The target is an NlpC/P60 family protein from Alphaproteobacteria: MNDIPWIDAAGAAMWALVERYTGRVGYKGGVKASGLNDDPAVIDCSGWTARLLSAGMAAANREAGRPVFSSEEQAAVHTWSDRLIENLERRSGVILTGGHITVAGLPPYATIGLQQGGGAWAKNHPRPRGITHVVQVVHRPGDHAPYVSEAQGMTKPYGLRLTPLAEWIEQTRDDLKPDKAWAVTPFAGSGFDCR

The starting design is an 89-residue minibinder: VTLDLSRASPQAREYFRTAADLYREMGGGPLDEDALEEFSDRARVAVYRALNASGFADAEEAFDVLTSVIDLAEEGNSAEIERILEQLR

Here is the predicted structure of the unmutated complex.
């Protein structure tokens, strides 16, 4: 799928975390990557997504032997779901909305933000798009088959879940609407476009 | 959140010191919401700059340390940050 070595390295780093933790980490709102060290381990949606993206960017820089992601680009990987989507959109200049979030339409490694409600906790910080859930597209090494990795507390079993992208889209179709869902690519603007 | 750096590499300890020294510069006690956001943003930049300058040494530890310091600050647990700083002296 990708013929740029550092993008493949980013993907491999994310997949390694998916293999290490999927099915073994519970959900707890407000808990970020430090929750992976708890017993039992827990994390929330944006904490997990940020952990994946940060690992990917660090791996890309190491593979390239230079910061293909600047320190500022790495710092833009925020642990507030709406801020994360906003920051990635600002970097890439590209955002897809609801109906364009399809298997064929998504760029590799898309980060997807959703309005799924949240009650009082959804007011805990500014959310211009009302985004309360965020998930990360990852790709299986070898065949690059796309999956959605997410930490979620909505349906049992709660926690880290890995779902084939086509199945995730079908399960999520009621939320994949223009004013409820947004997808960005975290790796645009990093030199991926081969300038 | 409890962070144990007793077995951490010298580079991972330096990532902690980078974030913790910034926390001290900003007052070293409970931070209000605006100050926490500022600390979080500045700490991320500082640690990622140190990581890139180190030739990408201990990248997973850099992330783990960074997120732990930010979480401790958000929990109001400045005492744990100070305890670890003293342990690392």
């Amino acid at each position: 799928m990708n013929d740029i070595p550092w993008i493949d390295a980013a993907g491999a780093a994310m997949w390694a975390l998916v293999e290490r933790y999927t099915g073994r980490v519970g959900y707890k709102g407000g808990v970020k990557a430090s929750g992976l060290n708890d017993d039992p381990a827990v994390i929330d949606c944006s904490g997990w997504t940020a952990r994946l993206l940060s690992a990917g960017m660090a791996a890309a820089n190491r593979e390239a032997g230079r910061p293909v992601f600047s320190s500022e680009e790495q710092a833009a990987v925020h642990t507030w779901s709406d801020r994360l989507i906003e920051n990635l959109e600002r970097r890439s200049g590209v955002i897809l909305t609801g109906g364009h979030i399809t298997v064929a339409g998504l760029p590799p490694y898309a980060t997807i933000g959703l309005q799924q409600g949240g009650g009082a906790w959804a007011k805990n910080h500014p959310r211009p798009r009302g985004i309360t859930h965020v998930v990360q597209v990852v790709h299986r090494p070898g065949d690059h088959a796309p999956y959605v990795s997410e930490a979620q507390g909505m349906t049992k079993p709660y926690g880290l879940r890995l779902t084939p992208l086509a199945e995730w889209i079908e399960q999520t179709r009621d939320d994949l609407k223009p004013d409820k869902a947004w997808a960005v690519t975290p790796f645009a603007g990093s030199g991926f476009d081969c300038r | 959140v409890t962070l144990d750096l007793s077995r951490a590499s010298p580079q991972a300890r330096e990532y902690f010191r980078t974030a913790a020294d910034l926390y001290r510069e900003m007052g070293g006690g409970p931070l209000d919401e605006d100050a926490l956001e500022e600390f979080s943003d500045r700490a991320r930049v500082a640690v990622y700059r140190a990581l890139n300058a180190s030739g990408f040494a201990d990248a997973e530890e850099a992330f783990d340390v960074l997120t732990s310091v930010i979480d401790l600050a958000e929990e109001g647990n400045s005492a744990e940050i100070e305890r670890i700083l003293e342990q690392l002296r």

Binder helices 2 and 3 and the loop between them face a largely helical site. Helix 2 runs along target S71, Q74 and A75 toward R83, the loop rests near target N61 and R62, and helix 3 crosses target A33, S34 and R51. All structures and outcomes here are computed predictions, untested by experiment. Each round makes substitutions in the template, meaning the best design so far.

## Round 1: E33D/Y48A/A79D

Binder Y48 hydrogen-bonds to target S54 and S71 and lies against Q74 and A75. Binder E33 grazes target N124, while binder A79 has no steady partner. What does E33D/Y48A/A79D do?

Result: Predicted affinity falls sharply, and no reliable binding mode emerges. Losing the tyrosine ring is a plausible cause, but the substitutions cannot be separated.

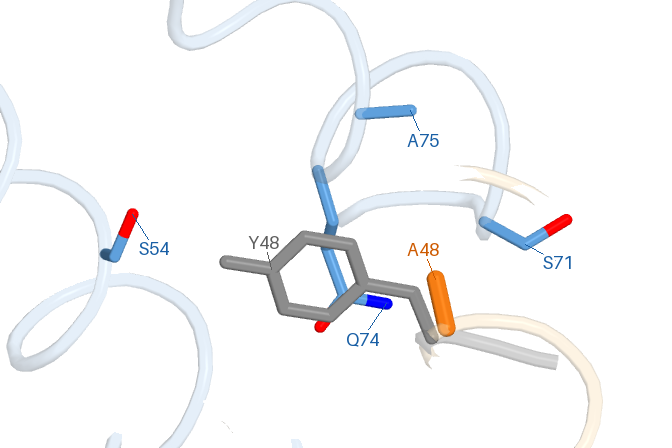
Y48A beside target S54, S71, Q74 and A75, with the old side chain gray, the new one orange and target residues blue. In every panel, a dashed line is a polar contact in that particular model; a bond that most other predictions lack is treated as absent in the text.

## Round 2: R49L

Binder R49 forms a salt bridge with target E72 and meets target S71 through packing and a backbone hydrogen bond. How does leucine fare here?

Result: The variant is expected to be a much weaker binder and cannot be placed with confidence. A purely hydrophobic side chain may suit this polar patch poorly.

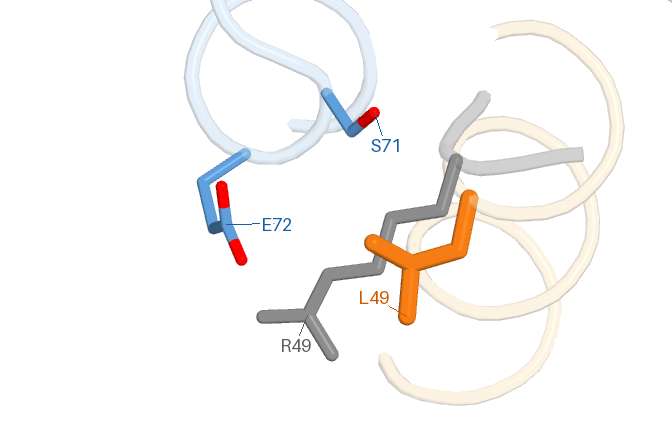
R49L with target S71 and E72.

## Round 3: Y48T

Binder Y48 bonds to target S54 and covers target S71, Q74 and A75. What happens with threonine, which also carries a hydroxyl?

Result: Predicted affinity drops steeply, leaving the complex uncertain. Threonine is probably too short to reproduce either the reach or the flat packing surface of tyrosine.

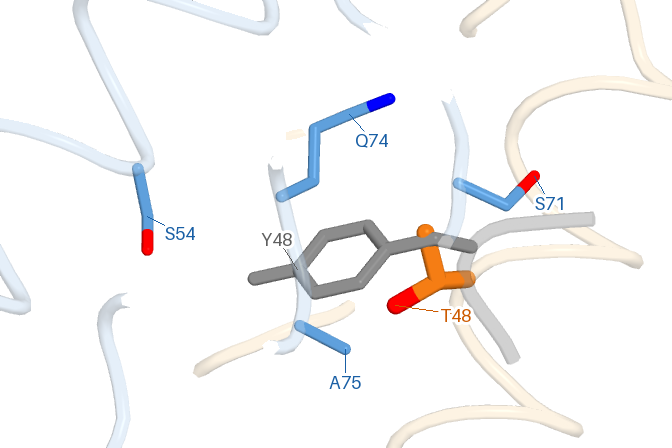
Y48T among target S54, S71, Q74 and A75.

## Round 4: N52Y

Binder N52 hydrogen-bonds to target S71 and Q74. What follows when its small amide becomes tyrosine?

Result: A far weaker binder is expected, with no dependable placement. The position seems to call for a compact polar group, whose bonding geometry a bulky ring cannot match.

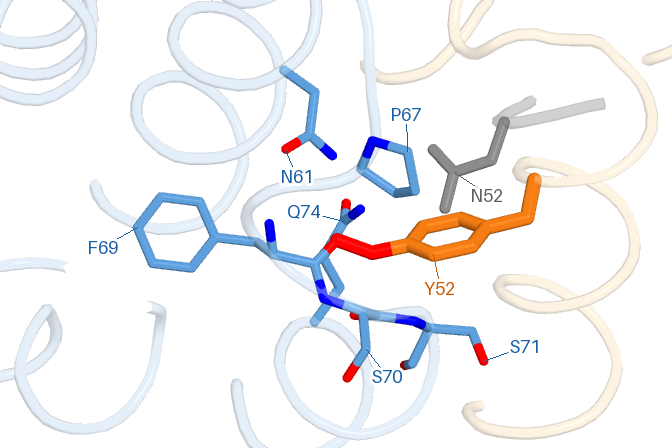
N52Y near target N61, P67, S71 and Q74.

## Round 5: D71E

On helix 3, binder D71 hydrogen-bonds to target S34. What is the effect of the same charge on a side chain one carbon longer?

Result: Predicted affinity rises greatly, and D71E enters the template. The glutamate hydrogen-bonds to the backbone of target K32 and A33 and leans on K32. Its extra reach probably brings the carboxylate to exposed backbone NH groups at the start of a target helix. Elsewhere, binder F56 gains packing with target P67 and binder T67 with target K32, while binder R49 and N52 lose their hydrogen bonds to target S71.

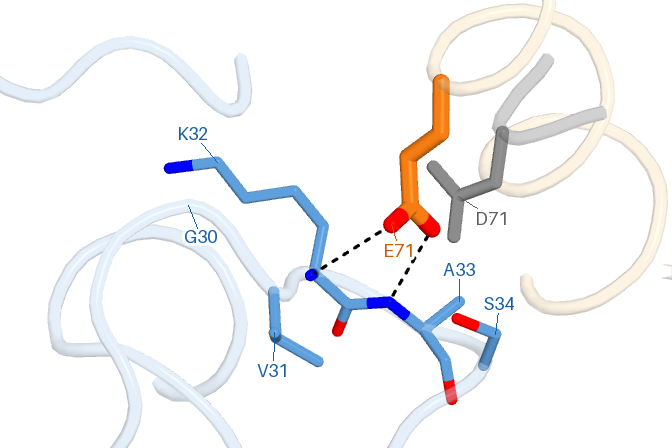
D71E alongside target K32, A33 and S34.

## Round 6: E33F/R44M/E74W

In this template, binder E33 rests on target P126. Binder R44 lies along target A75 and H78 and hydrogen-bonds to T79, while binder E74 bonds to and presses against target W80. How does the more hydrophobic E33F/R44M/E74W compare?

Result: It is expected to be a much weaker binder, and its contacts are unresolved. Lost hydrogen bonds may contribute, though no single substitution can be blamed.

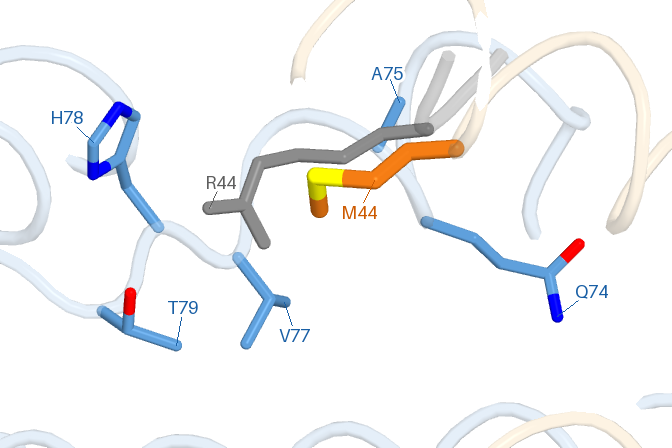
R44M with target A75, H78 and T79.

## Round 7: L51Y

Binder L51 only brushes target A58 and Q74. What does a larger, aromatic side chain do here?

Result: Predicted affinity falls. Tyrosine makes the same marginal contacts, and binder F56 loses its packing against target G65. The added bulk may disturb the nearby binder loop without offering anything in return.

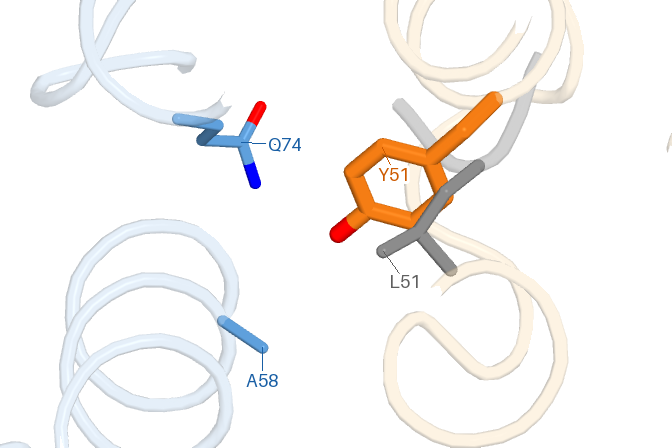
L51Y near target A58 and Q74.

## Round 8: L36F/R49H/D64F

Binder L36 has no lasting target contact. Binder R49 touches target S71 and pairs with E72, and binder D64 forms a salt bridge with target R51. What comes of L36F/R49H/D64F?

Result: The design is expected to be a stronger binder, and all three substitutions join D71E in the template. Binder F36 settles against target W80, and binder F64 covers target A33, S34 and N37. Binder H49 merely skims target S71. Binder N52 replaces F56 against target P67, and binder E71 adds a bond to the backbone of target S34.

The new aromatic packing plausibly outweighs the lost salt bridges, although no substitution is tested alone. The bridge to target E72 is dispensable in this setting, so its loss may not fully explain round 2.

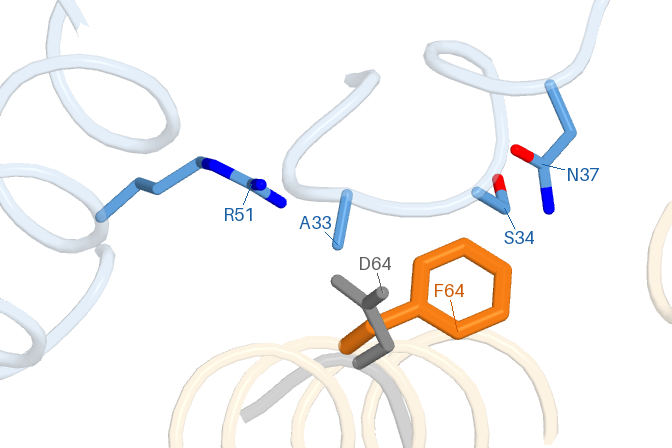
D64F beside target A33, S34, N37 and R51.

## Round 9: Y48R

Binder Y48 still bonds to target S54 and lies across S71, Q74 and A75. How does long, positively charged arginine compare?

Result: Predicted affinity falls a long way, with no convincing complex. Length and hydrogen-bonding ability apparently cannot stand in for a rigid, neutral ring.

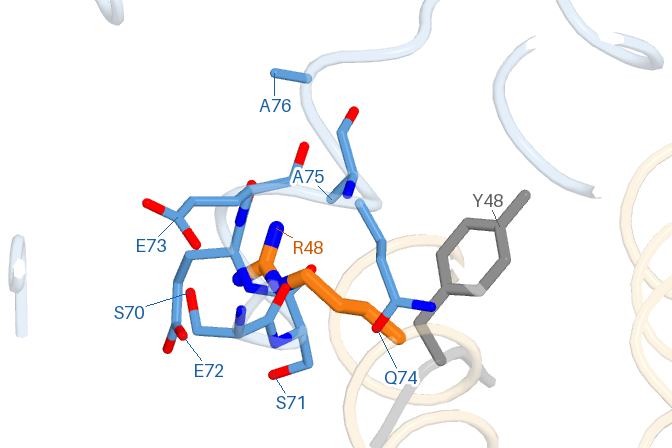
Y48R, overlaid on the template's pose, with target S70 through A76.

## Round 10: R44K

Binder R44 contacts target A75 and H78 and hydrogen-bonds to T79. What changes when lysine supplies the positive charge?

Result: A much weaker binder is expected. Lysine retains only the packing on target A75. Binder E33, V45 and F63 also lose contact with target P126, A75 and A50, respectively. Arginine's broad guanidinium group, beyond its charge, probably helps seat the helix.

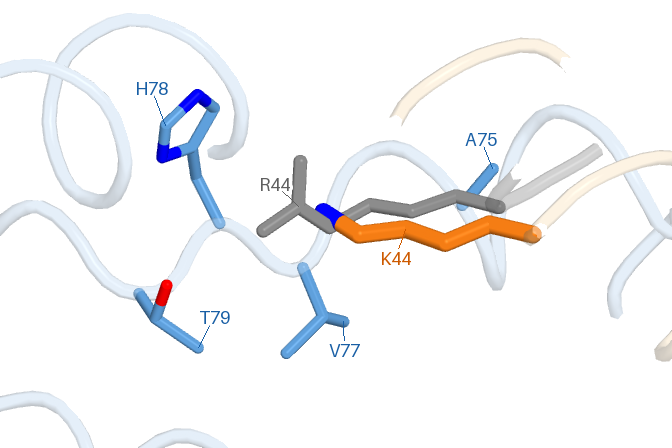
R44K next to target A75, V77, H78 and T79.

## Round 11: F56G/A59S/E60K

Binder F56 nestles among target N61, R62, G65 and R66, with a backbone hydrogen bond to R62. Binder A59 grazes target A58 and R62, and binder E60 forms salt bridges with target R20 and R51. What does F56G/A59S/E60K do?

Result: Predicted affinity drops sharply, and the binder's position becomes uncertain. Removing the ring and placing lysine near arginines are both plausible causes, but their shares are unknown.

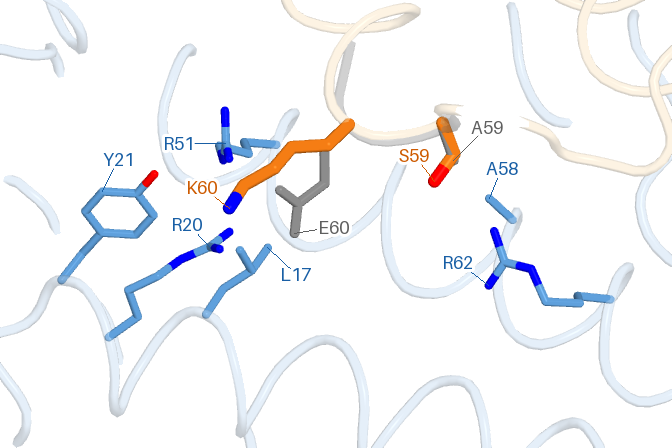
E60K and A59S, overlaid on the template's pose, with target R20, R51, A58 and R62.

## Round 12: F56V/T67Y/E74R

Binder F56 sits against target N61, R62, G65 and R66, and binder T67 against target K32 and A33. Binder E74 now only brushes target W80. How does F56V/T67Y/E74R fare?

Result: It is expected to be a far weaker binder. Valine finds no steady partner, tyrosine bonds to the backbone of target V77 and rests on T79, and arginine scarcely reaches target G30 and H125. Binder R44 trades its bond with target T79 for the backbone of A75, and binder N52 leaves target P67. Together, the substitutions seem to shift the binder on the site.

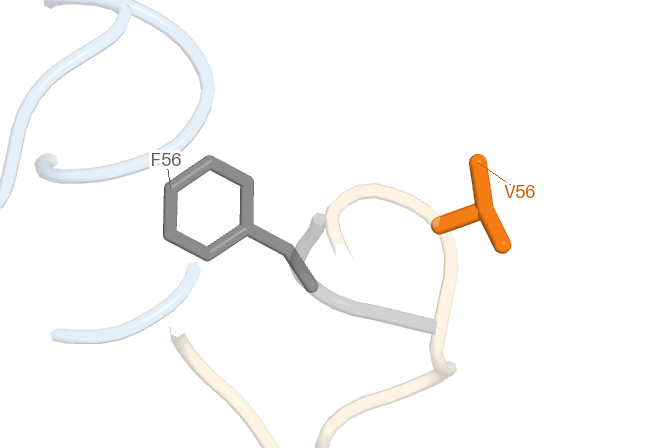
F56V, with the template overlaid on the variant's pose and no target residue near enough to draw.

## Round 13: T2S/E37Q/N52T

Binder T2 has no steady target contact. Binder E37 touches target W80 and forms a salt bridge with R83, while binder N52 bonds to target N61 and Q74 and meets P67. What follows from T2S/E37Q/N52T?

Result: Predicted affinity falls steeply, without a trustworthy structure. Although the substitutions are chemically mild, losing the charge at binder position 37 or the amide at 52 could each matter.

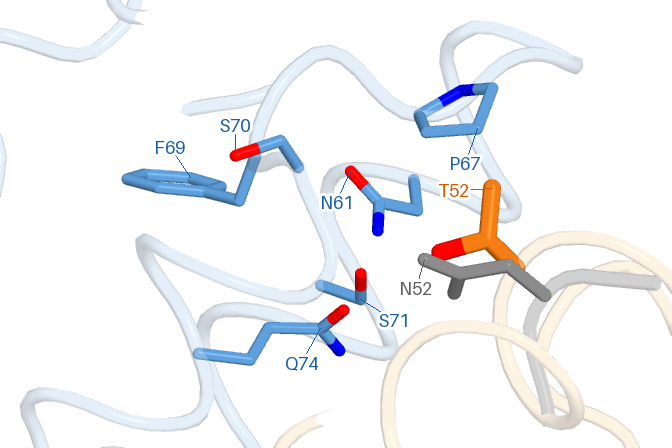
N52T, overlaid on the template's pose, near target N61, P67 and Q74.

## Round 14: F63A

Binder F63 lies against target A50, R51 and S54. What happens when it is trimmed to alanine?

Result: The variant is expected to bind much more weakly and has no clear docking position. A methyl group probably leaves a gap where the ring meets the target helix.

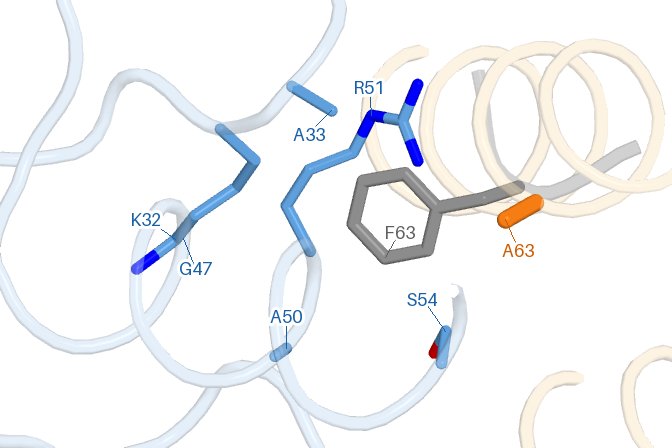
F63A facing target A50, R51 and S54.

## Round 15: Y48E/T67S/E74M

Binder Y48 engages target S54, S71, Q74 and A75, binder T67 meets target K32 and A33, and binder E74 skims target W80. What is the effect of Y48E/T67S/E74M?

Result: Predicted affinity is far lower, and no reliable arrangement appears. This agrees with the other replacements of binder Y48, though the accompanying substitutions may contribute.

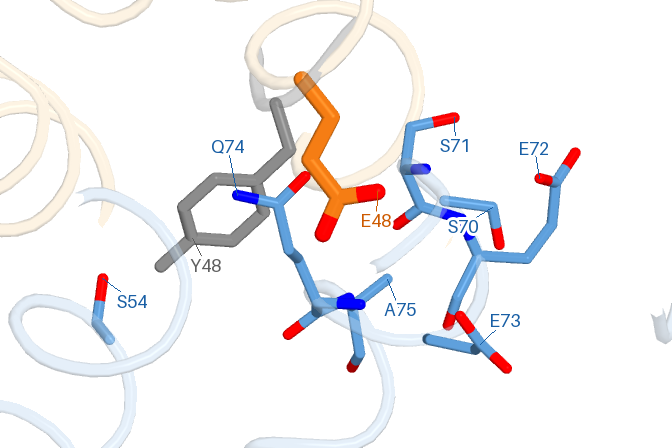
Y48E, overlaid on the template's pose, with target S54, S71, Q74 and A75.

## Round 16: E71Y

Binder E71 hydrogen-bonds to the backbone of target K32, A33 and S34, bonds to the S34 side chain and leans on K32. How does tyrosine compare?

Result: A much weaker binder is expected. Tyrosine makes no lasting contact, which suggests that this spot needs a well-placed carboxylate. Binder R44 switches its bond from target T79 to the A75 backbone, binder E33 leaves target P126, and binder F56 loses its backbone bond with target R62.

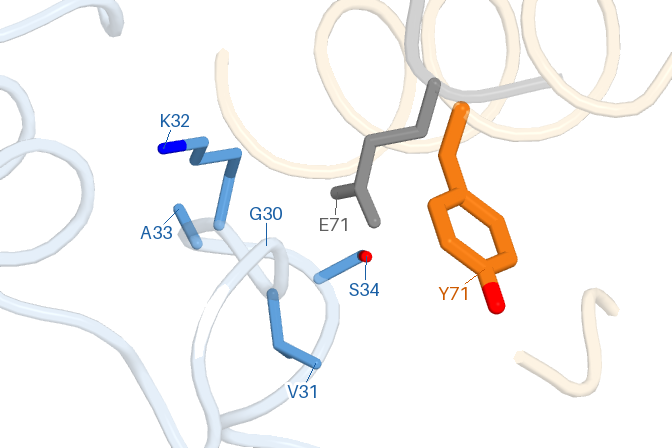
E71Y beside target K32, A33 and S34.

## The final design and the target's preferences

The best design overall is the round 8 template, carrying L36F/R49H/D64F/D71E, and its predicted affinity is far above that of the start: VTLDLSRASPQAREYFRTAADLYREMGGGPLDEDAFEEFSDRARVAVYHALNASGFADAEEAFFVLTSVIELAEEGNSAEIERILEQLR

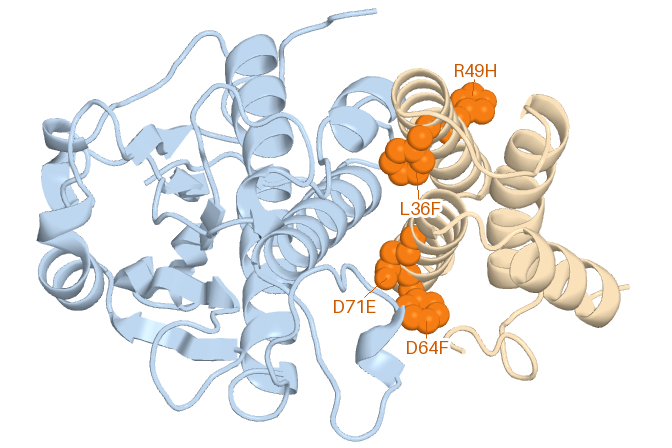
The final complex, with the target pale blue, the binder pale orange and side chains that differ from the start as orange spheres.

The predictions favor aromatic packing combined with precisely placed polar groups. Single substitutions point to tyrosine at binder position 48, phenylalanine at 63, arginine at 44, a small amide at 52, and glutamate at 71 to reach the backbone of target K32 through S34. Combined substitutions give less direct support for phenylalanines at binder positions 36, 56 and 64, and for acids at 37 and 60 opposite the target's arginines.

On the binder, the predictions disfavor removing the central rings, adding bulky tyrosine at 51, 52 or 71, and placing leucine at 49. They also disfavor treating like charges as interchangeable: at positions 44 and 71, reach and hydrogen-bond geometry appear to matter even when the charge stays the same.